The target is bacterioferritin.

Target sequence: MEKAKIIEALNKDRADELAAIIQYMGHHYMAEGMESPAVIEMFKSTAIDEMKHAEMLAERISYLGGEPTTQPSNIKRGGDLRKMIQDDLGSENAAIAQYKEHIKLCAEEGDPTSRTMLEGILSDEEGHADNWETTLGIKK

Starting nanobody sequence (numbered sequentially along the chain): QVQLVESGGGLVQAGGSLRLSCAASGSIRSVLFIGWYRQAPGKQRELVAAIISDDTIFYADSVKGRFTLSRDNAKNTVYLQMNSLKPEDTAVYYCNVLEPKNYWGQGTQVTVSS

This is the structural model for those sequences.
Amino acid sequence: MEKAKIIEALNKDRADELAAIIQYMGHHYMAEGMESPAVIEMFKSTAIDEMKHAEMLAERISYLGGEPTTQPSNIKRGGDLRKMIQDDLGSENAAIAQYKEHIKLCAEEGDPTSRTMLEGILSDEEGHADNWETTLGIKK
Amino acid sequence: QVQLVESGGGLVQAGGSLRLSCAASGSIRSVLFIGWYRQAPGKQRELVAAIISDDTIFYADSVKGRFTLSRDNAKNTVYLQMNSLKPEDTAVYYCNVLEPKNYWGQGTQVTVSS
């Protein structure tokens, strides 16, 4: 097991989760007063899930002897409601692809605990993407 | 139900400092998100600083190094220490707590004169 490789991957995931928290909460706030109360709530509930993911990643990084990042990656903001949803779906799809890569890495490095954690997070992200695809009327 | 009361805003010269307080009517120990937002006239509201549930603190790039967010759980109060203030910091500042319901203060005006 190369702990350094796993720590690096988990910190990339954590930076993305921190960005998602800020992005989704920002969209939740900006969408206030628009005629889509269910969508407004979805921005918030999705952000809350990402807060849980960011904490899980930090705890695992610390257990492995790493330092959890506090620096979010890039944050998208603004536009109309459809643009905000499209940006968030894009972030979810990027997260899905990256978690799949990191799940493979954890298996290759012999870290089943990190692998199992990431599989749970991946399931959440796929649920988020499905919700946004349904909201936009774009089914796979 | 949580009520939030902001205080500490006012008029200050560029380079000066202000400390904003947000007093909560209930415990803020276990909340999911604590944030300060600001809105300048004619601009979109923006997140200035936040504490998330694992105590990670985020700062917007525009305030990083100048503003410090903190909380005192015993007093159920959130603080935003604002140093090296610039005219661009002029805005109404809002405190936000997510518990999981959102609670907002009424806002406090900060005006930075050149």

Binding was never measured, and all structures and outcomes here are computed predictions.

## Step 1: Thr56 to Gln

The binder's Thr56, in CDR2, hydrogen bonds to target Arg14 and rests against Leu18 and Thr70. After mutation to Gln, the binder is predicted to hold the target far more loosely than the running best, here the starting design. No reliable binding geometry emerges. The longer, polar side chain may fit poorly beside target Leu18.

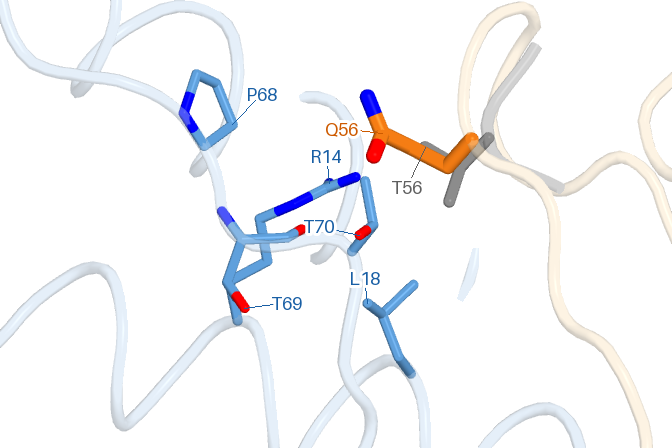
Thr56 to Gln near target Arg14, Leu18 and Thr70, with the old side chain gray, the new one orange and target residues blue. Here and below, any dashes link polar atoms that lie close in one sampled model; the discussion ignores those that don't recur across predictions.

## Step 2: Asp54 to Glu and Pro100 to Gln

The binder's Asp54 (CDR2) forms a salt bridge with target Arg14, and Pro100 (CDR3) makes a backbone hydrogen bond to target Lys44. With Glu54 and Gln100, predicted association is strongly disfavored relative to the running best. The binder's placement becomes uncertain. A longer acid could misalign the salt bridge, and losing proline could loosen CDR3, but the effects cannot be separated.

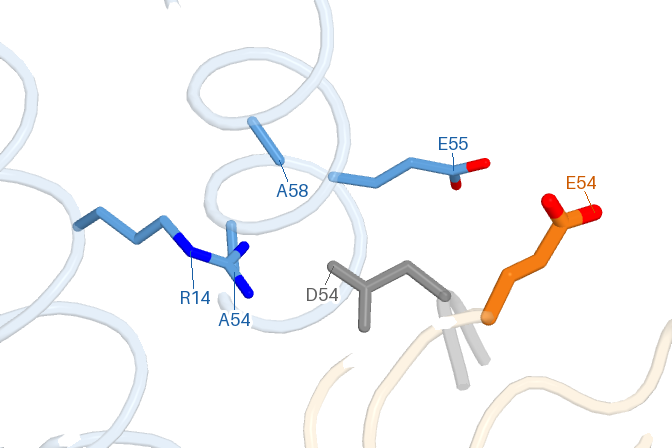
Asp54 to Glu, with target Arg14, Ala54, Glu55 and Ala58.

## Step 3: Phe33 to His and Ser53 to Gly

The binder's Phe33 (CDR1) lies against target Ile21, Ile22 and Met51, while Ser53 (CDR2) only grazes Met51 and Glu55. Changing them to His and Gly is a large predicted setback, leaving no dependable model of the complex. Either a more polar ring on this hydrophobic patch or a more flexible CDR2 could be responsible.

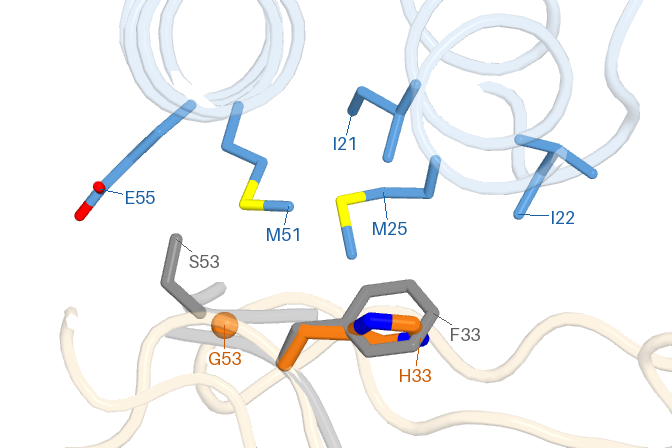
Phe33 to His and Ser53 to Gly, laid onto the earlier design's pose, with target Ile21, Ile22, Met25, Met51 and Glu55.

## Step 4: Leu32 to Ile and Asp54 to Asn

The binder's Leu32 (CDR1) touches target Ile48, and Asp54 pairs with target Arg14. The complex bearing Ile32 and Asn54 is expected to be much looser than with the running best. The prediction cannot place the binder with confidence. Asn lacks the charge for the salt bridge, though the altered branching at position 32 may also matter.

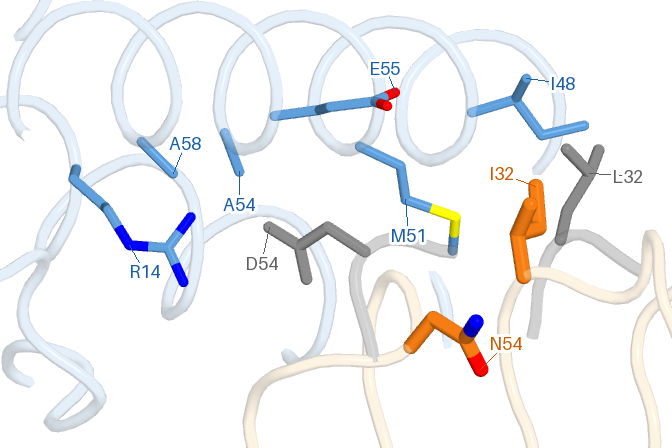
Leu32 to Ile and Asp54 to Asn, with target Arg14, Ile48, Met51 and Glu55.

## Step 5: Thr56 to Val

The binder's Thr56, which contacts target Arg14, Leu18 and Thr70, now becomes Val. The binder is predicted to hold on more tightly, and this becomes the running best.

Val gives up the hydrogen bond to Arg14 but stays against Leu18 and Thr70. Binder Phe33 and Leu47 pick up target Tyr29, while Pro100 loses its bond to target Lys44. Val keeps threonine's compact, branched shape with a methyl in place of the hydroxyl, which probably suits Leu18 better.

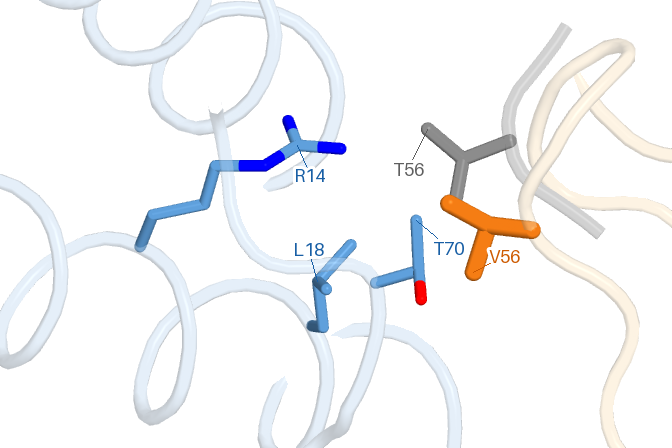
Thr56 to Val, with target Arg14, Leu18 and Thr70.

## Step 6: Phe33 to Met and Phe58 to Leu

In the running best, binder Phe33 touches target Ile21, Met25, Tyr29 and Met51, and Phe58 (CDR2) touches target Ile22 and Ile75. With Met33 and Leu58, modelled association is disfavored relative to that design.

Met33 retains only Met51, while Leu58 leaves Ile75 and sits against Leu18 and Ile22. Both replacements are hydrophobic, so the broad shape of one or both rings may be what is missing.

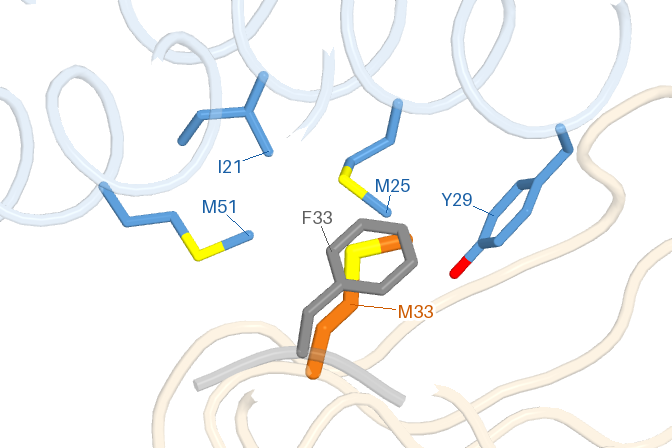
Phe33 to Met, with target Ile21, Met25, Tyr29 and Met51.

## Step 7: Phe58 to Trp

The binder's Phe58 spans target Ile22, on a helix, and Ile75, in a loop. Mutation to Trp is a predicted improvement and joins Val56 in the running best.

Trp touches the same isoleucines, and binder Arg45 gains contact with target Tyr29. The larger ring plausibly covers the hydrophobic surface between helix and loop more fully.

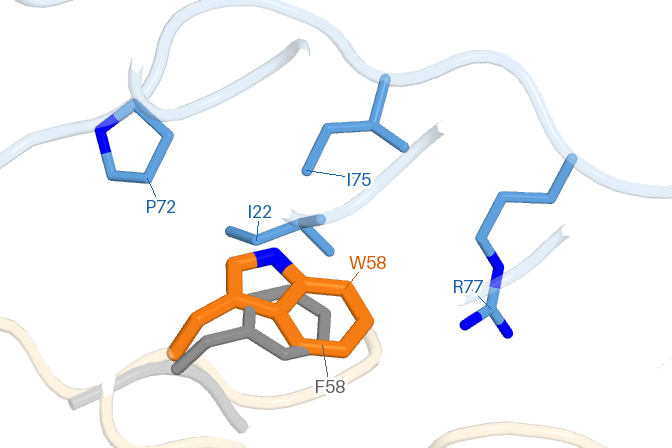
Phe58 to Trp, with target Ile22, Pro72, Ile75 and Arg77.

## Step 8: Phe33 to Arg

The binder's Phe33 sits against target Ile21, Met25 and Met51. With Arg there, the modelled complex is likely far looser than with the running best, and no trustworthy arrangement is found. Burying a charge among these nonpolar side chains is probably costly. This fits the His and Met variants, although both came with a second mutation.

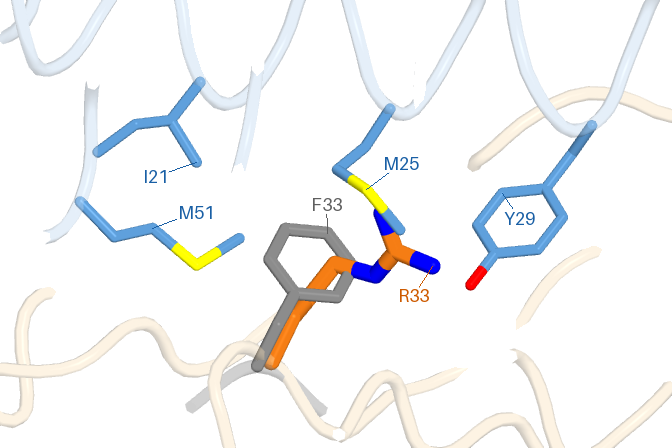
Phe33 to Arg, laid onto the earlier design's pose, with target Ile21, Met25, Tyr29 and Met51.

## Step 9: Trp58 to Phe and Asn96 to Leu

The binder's Trp58 covers target Ile22 and Ile75, and Asn96 (CDR3) both touches and hydrogen bonds to target Tyr29. After the changes to Phe and Leu, the binder is expected to hold on more loosely than the running best.

Phe58 keeps both isoleucines, while Leu96 touches Tyr29 without the hydrogen bond. Binder Arg45 also loses Tyr29. Undoing step 7 probably explains at least part of the decline, so the value of the Asn96 bond remains unclear.

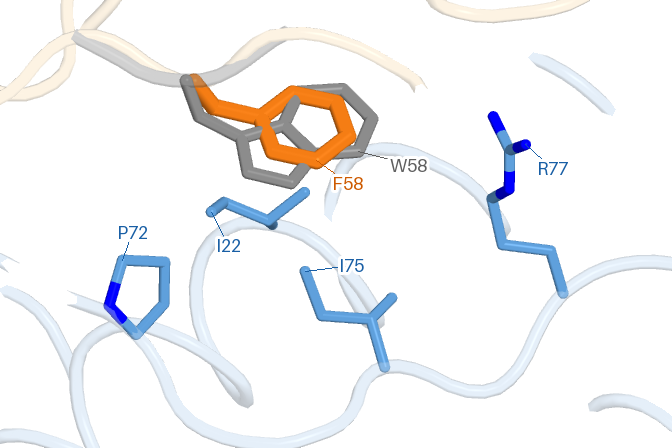
Trp58 to Phe, with target Ile22, Pro72, Ile75 and Arg77.

## Step 10: Leu32 to Lys and Ser53 to Val

The binder's Leu32 touches target Ile48 and Met51, while Ser53 has no consistent partner. With Lys32 and Val53, predicted association is favored over the running best, and both mutations are carried forward.

Lys32 forms a salt bridge with target Glu55, and Val53 nestles against Met51 and Glu55. Binder Asp54 regains its salt bridge to target Arg14, which had lapsed, and Val56 reaches target Pro72. Val may take over the nonpolar contact with Met51 while Lys adds a matching charge, but neither can be credited alone.

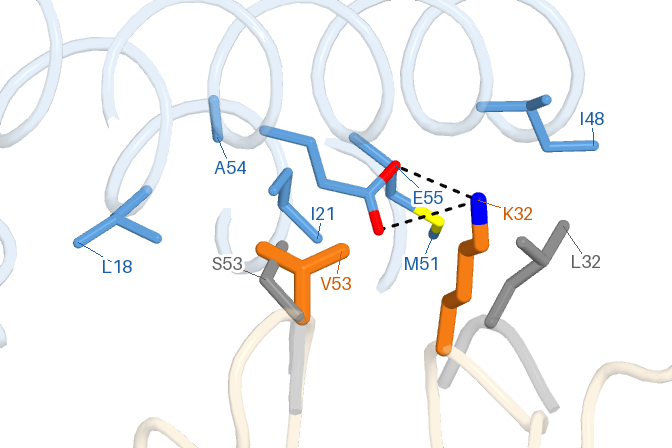
Leu32 to Lys and Ser53 to Val, with target Ile21, Ile48, Met51 and Glu55.

## Step 11: Trp58 to Ile

The binder's Trp58, lying across target Ile22 and Ile75, becomes Ile. This is a large predicted setback against the running best.

Ile58 touches Ile22 and Pro72 but misses Ile75. The binder's framework also loses contacts, including Gln44 with target Met30 and the Glu46 salt bridge to target Arg77. Like Leu, Ile seems too small to reach Ile75 as the aromatic rings do.

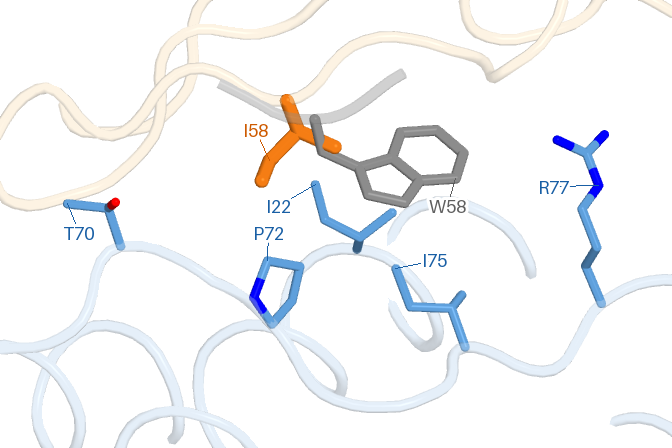
Trp58 to Ile, with target Ile22, Pro72, Ile75 and Arg77.

## Step 12: Leu98 to Arg

The binder's Leu98 (CDR3) sits among target Met25, Lys44, Ile48 and Met51. The complex bearing Arg98 is predicted to be much looser than with the running best.

Arg loses Met51 and brings a positive charge close to Lys44, while binder Phe33 slips off target Ile21. Repulsion in a largely nonpolar site probably outweighs the polar contacts gained elsewhere, such as a salt bridge from binder Arg45 to target Glu32.

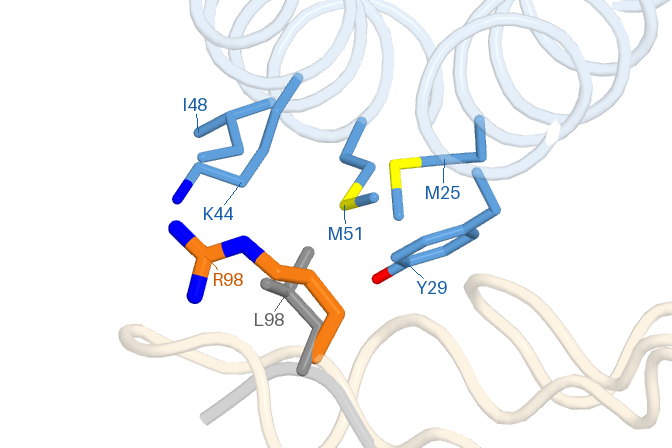
Leu98 to Arg, with target Met25, Lys44, Ile48 and Met51.

## Step 13: Asn102 to Glu

The binder's Asn102 (CDR3) hydrogen bonds to target His28. After mutation to Glu, the binder is predicted to hold on about as tightly as the running best, so Asn stays.

Glu keeps that bond and adds a hydrogen bond to target Tyr29 and a salt bridge with Lys44. These contacts do not explain the flat result, though the cost of drawing a charge out of water may offset them.

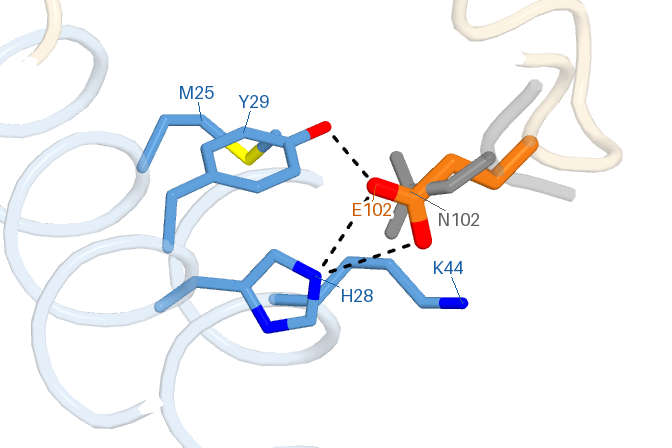
Asn102 to Glu, with target His28, Tyr29 and Lys44.

## Step 14: Val56 to Pro

The binder's Val56 touches target Leu18, Thr70 and Pro72. With Pro in its place, computed association is strongly disfavored relative to the running best.

Pro keeps Leu18 and Thr70 but loses Pro72, and binder Leu47 parts from target Gly26. These modest changes hardly account for so large a drop. Proline's constrained backbone and missing amide hydrogen may strain CDR2.

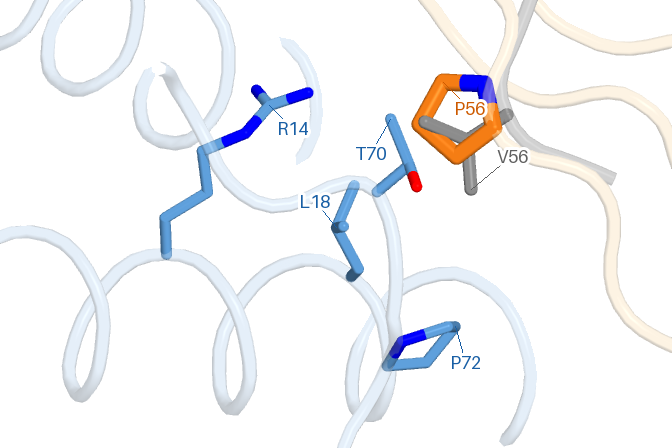
Val56 to Pro, with target Arg14, Leu18, Thr70 and Pro72.

## Step 15: Val53 to Tyr

The binder's Val53 rests against target Met51 and Glu55. Mutation to Tyr is a predicted setback against the running best.

Tyr trades that packing for a hydrogen bond to the backbone of Met51. Binder Lys32 no longer lies snugly against Glu55, and Asp54 loses its salt bridge to target Arg14. The bulky ring probably displaces its neighbors.

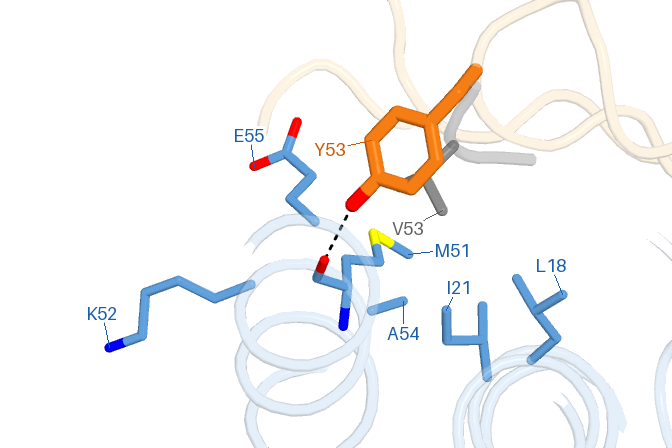
Val53 to Tyr, with target Ile21, Met51, Ala54 and Glu55.

## The final design and what the target wants

The best design overall comes from step 10 and carries Leu32 to Lys, Ser53 to Val, Thr56 to Val and Phe58 to Trp. It is predicted to bind far better than the start, with a confidently modelled interface.

Final sequence: QVQLVESGGGLVQAGGSLRLSCAASGSIRSVKFIGWYRQAPGKQRELVAAIIVDDVIWYADSVKGRFTLSRDNAKNTVYLQMNSLKPEDTAVYYCNVLEPKNYWGQGTQVTVSS

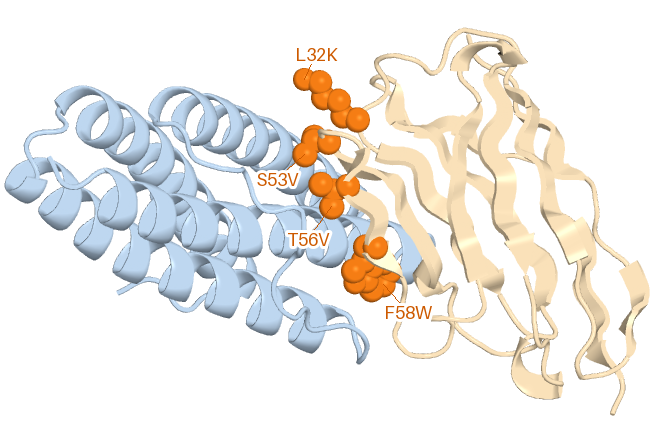
The final complex, with the target pale blue, the binder pale orange and side chains that differ from the start as orange spheres.

The predictions favor close hydrophobic cover of the target's helices. Binder position 33 suits Phe against target Ile21, Met25, Tyr29 and Met51, and position 98 suits Leu beside target Ile48 and Met51. Position 58 wants a large aromatic, Trp over Phe, spanning target Ile22 and Ile75. Compact, branched Val fits binder position 56 by target Leu18 and position 53 by target Met51.

Around this core, the favored design pairs binder Lys32 with target Glu55, Asp54 with target Arg14 and Glu46 with target Arg77, although none of these pairs was tested alone. Binder Asn96 and framework residues Tyr37, Arg45 and Trp104 gather around target Tyr29.

The predictions disfavor Arg at binder positions 33 and 98, smaller aliphatic residues at 58, Gln or Pro at 56, and a bulky ring at 53. Extra polar contacts, as with Glu102, do not by themselves bring a predicted gain.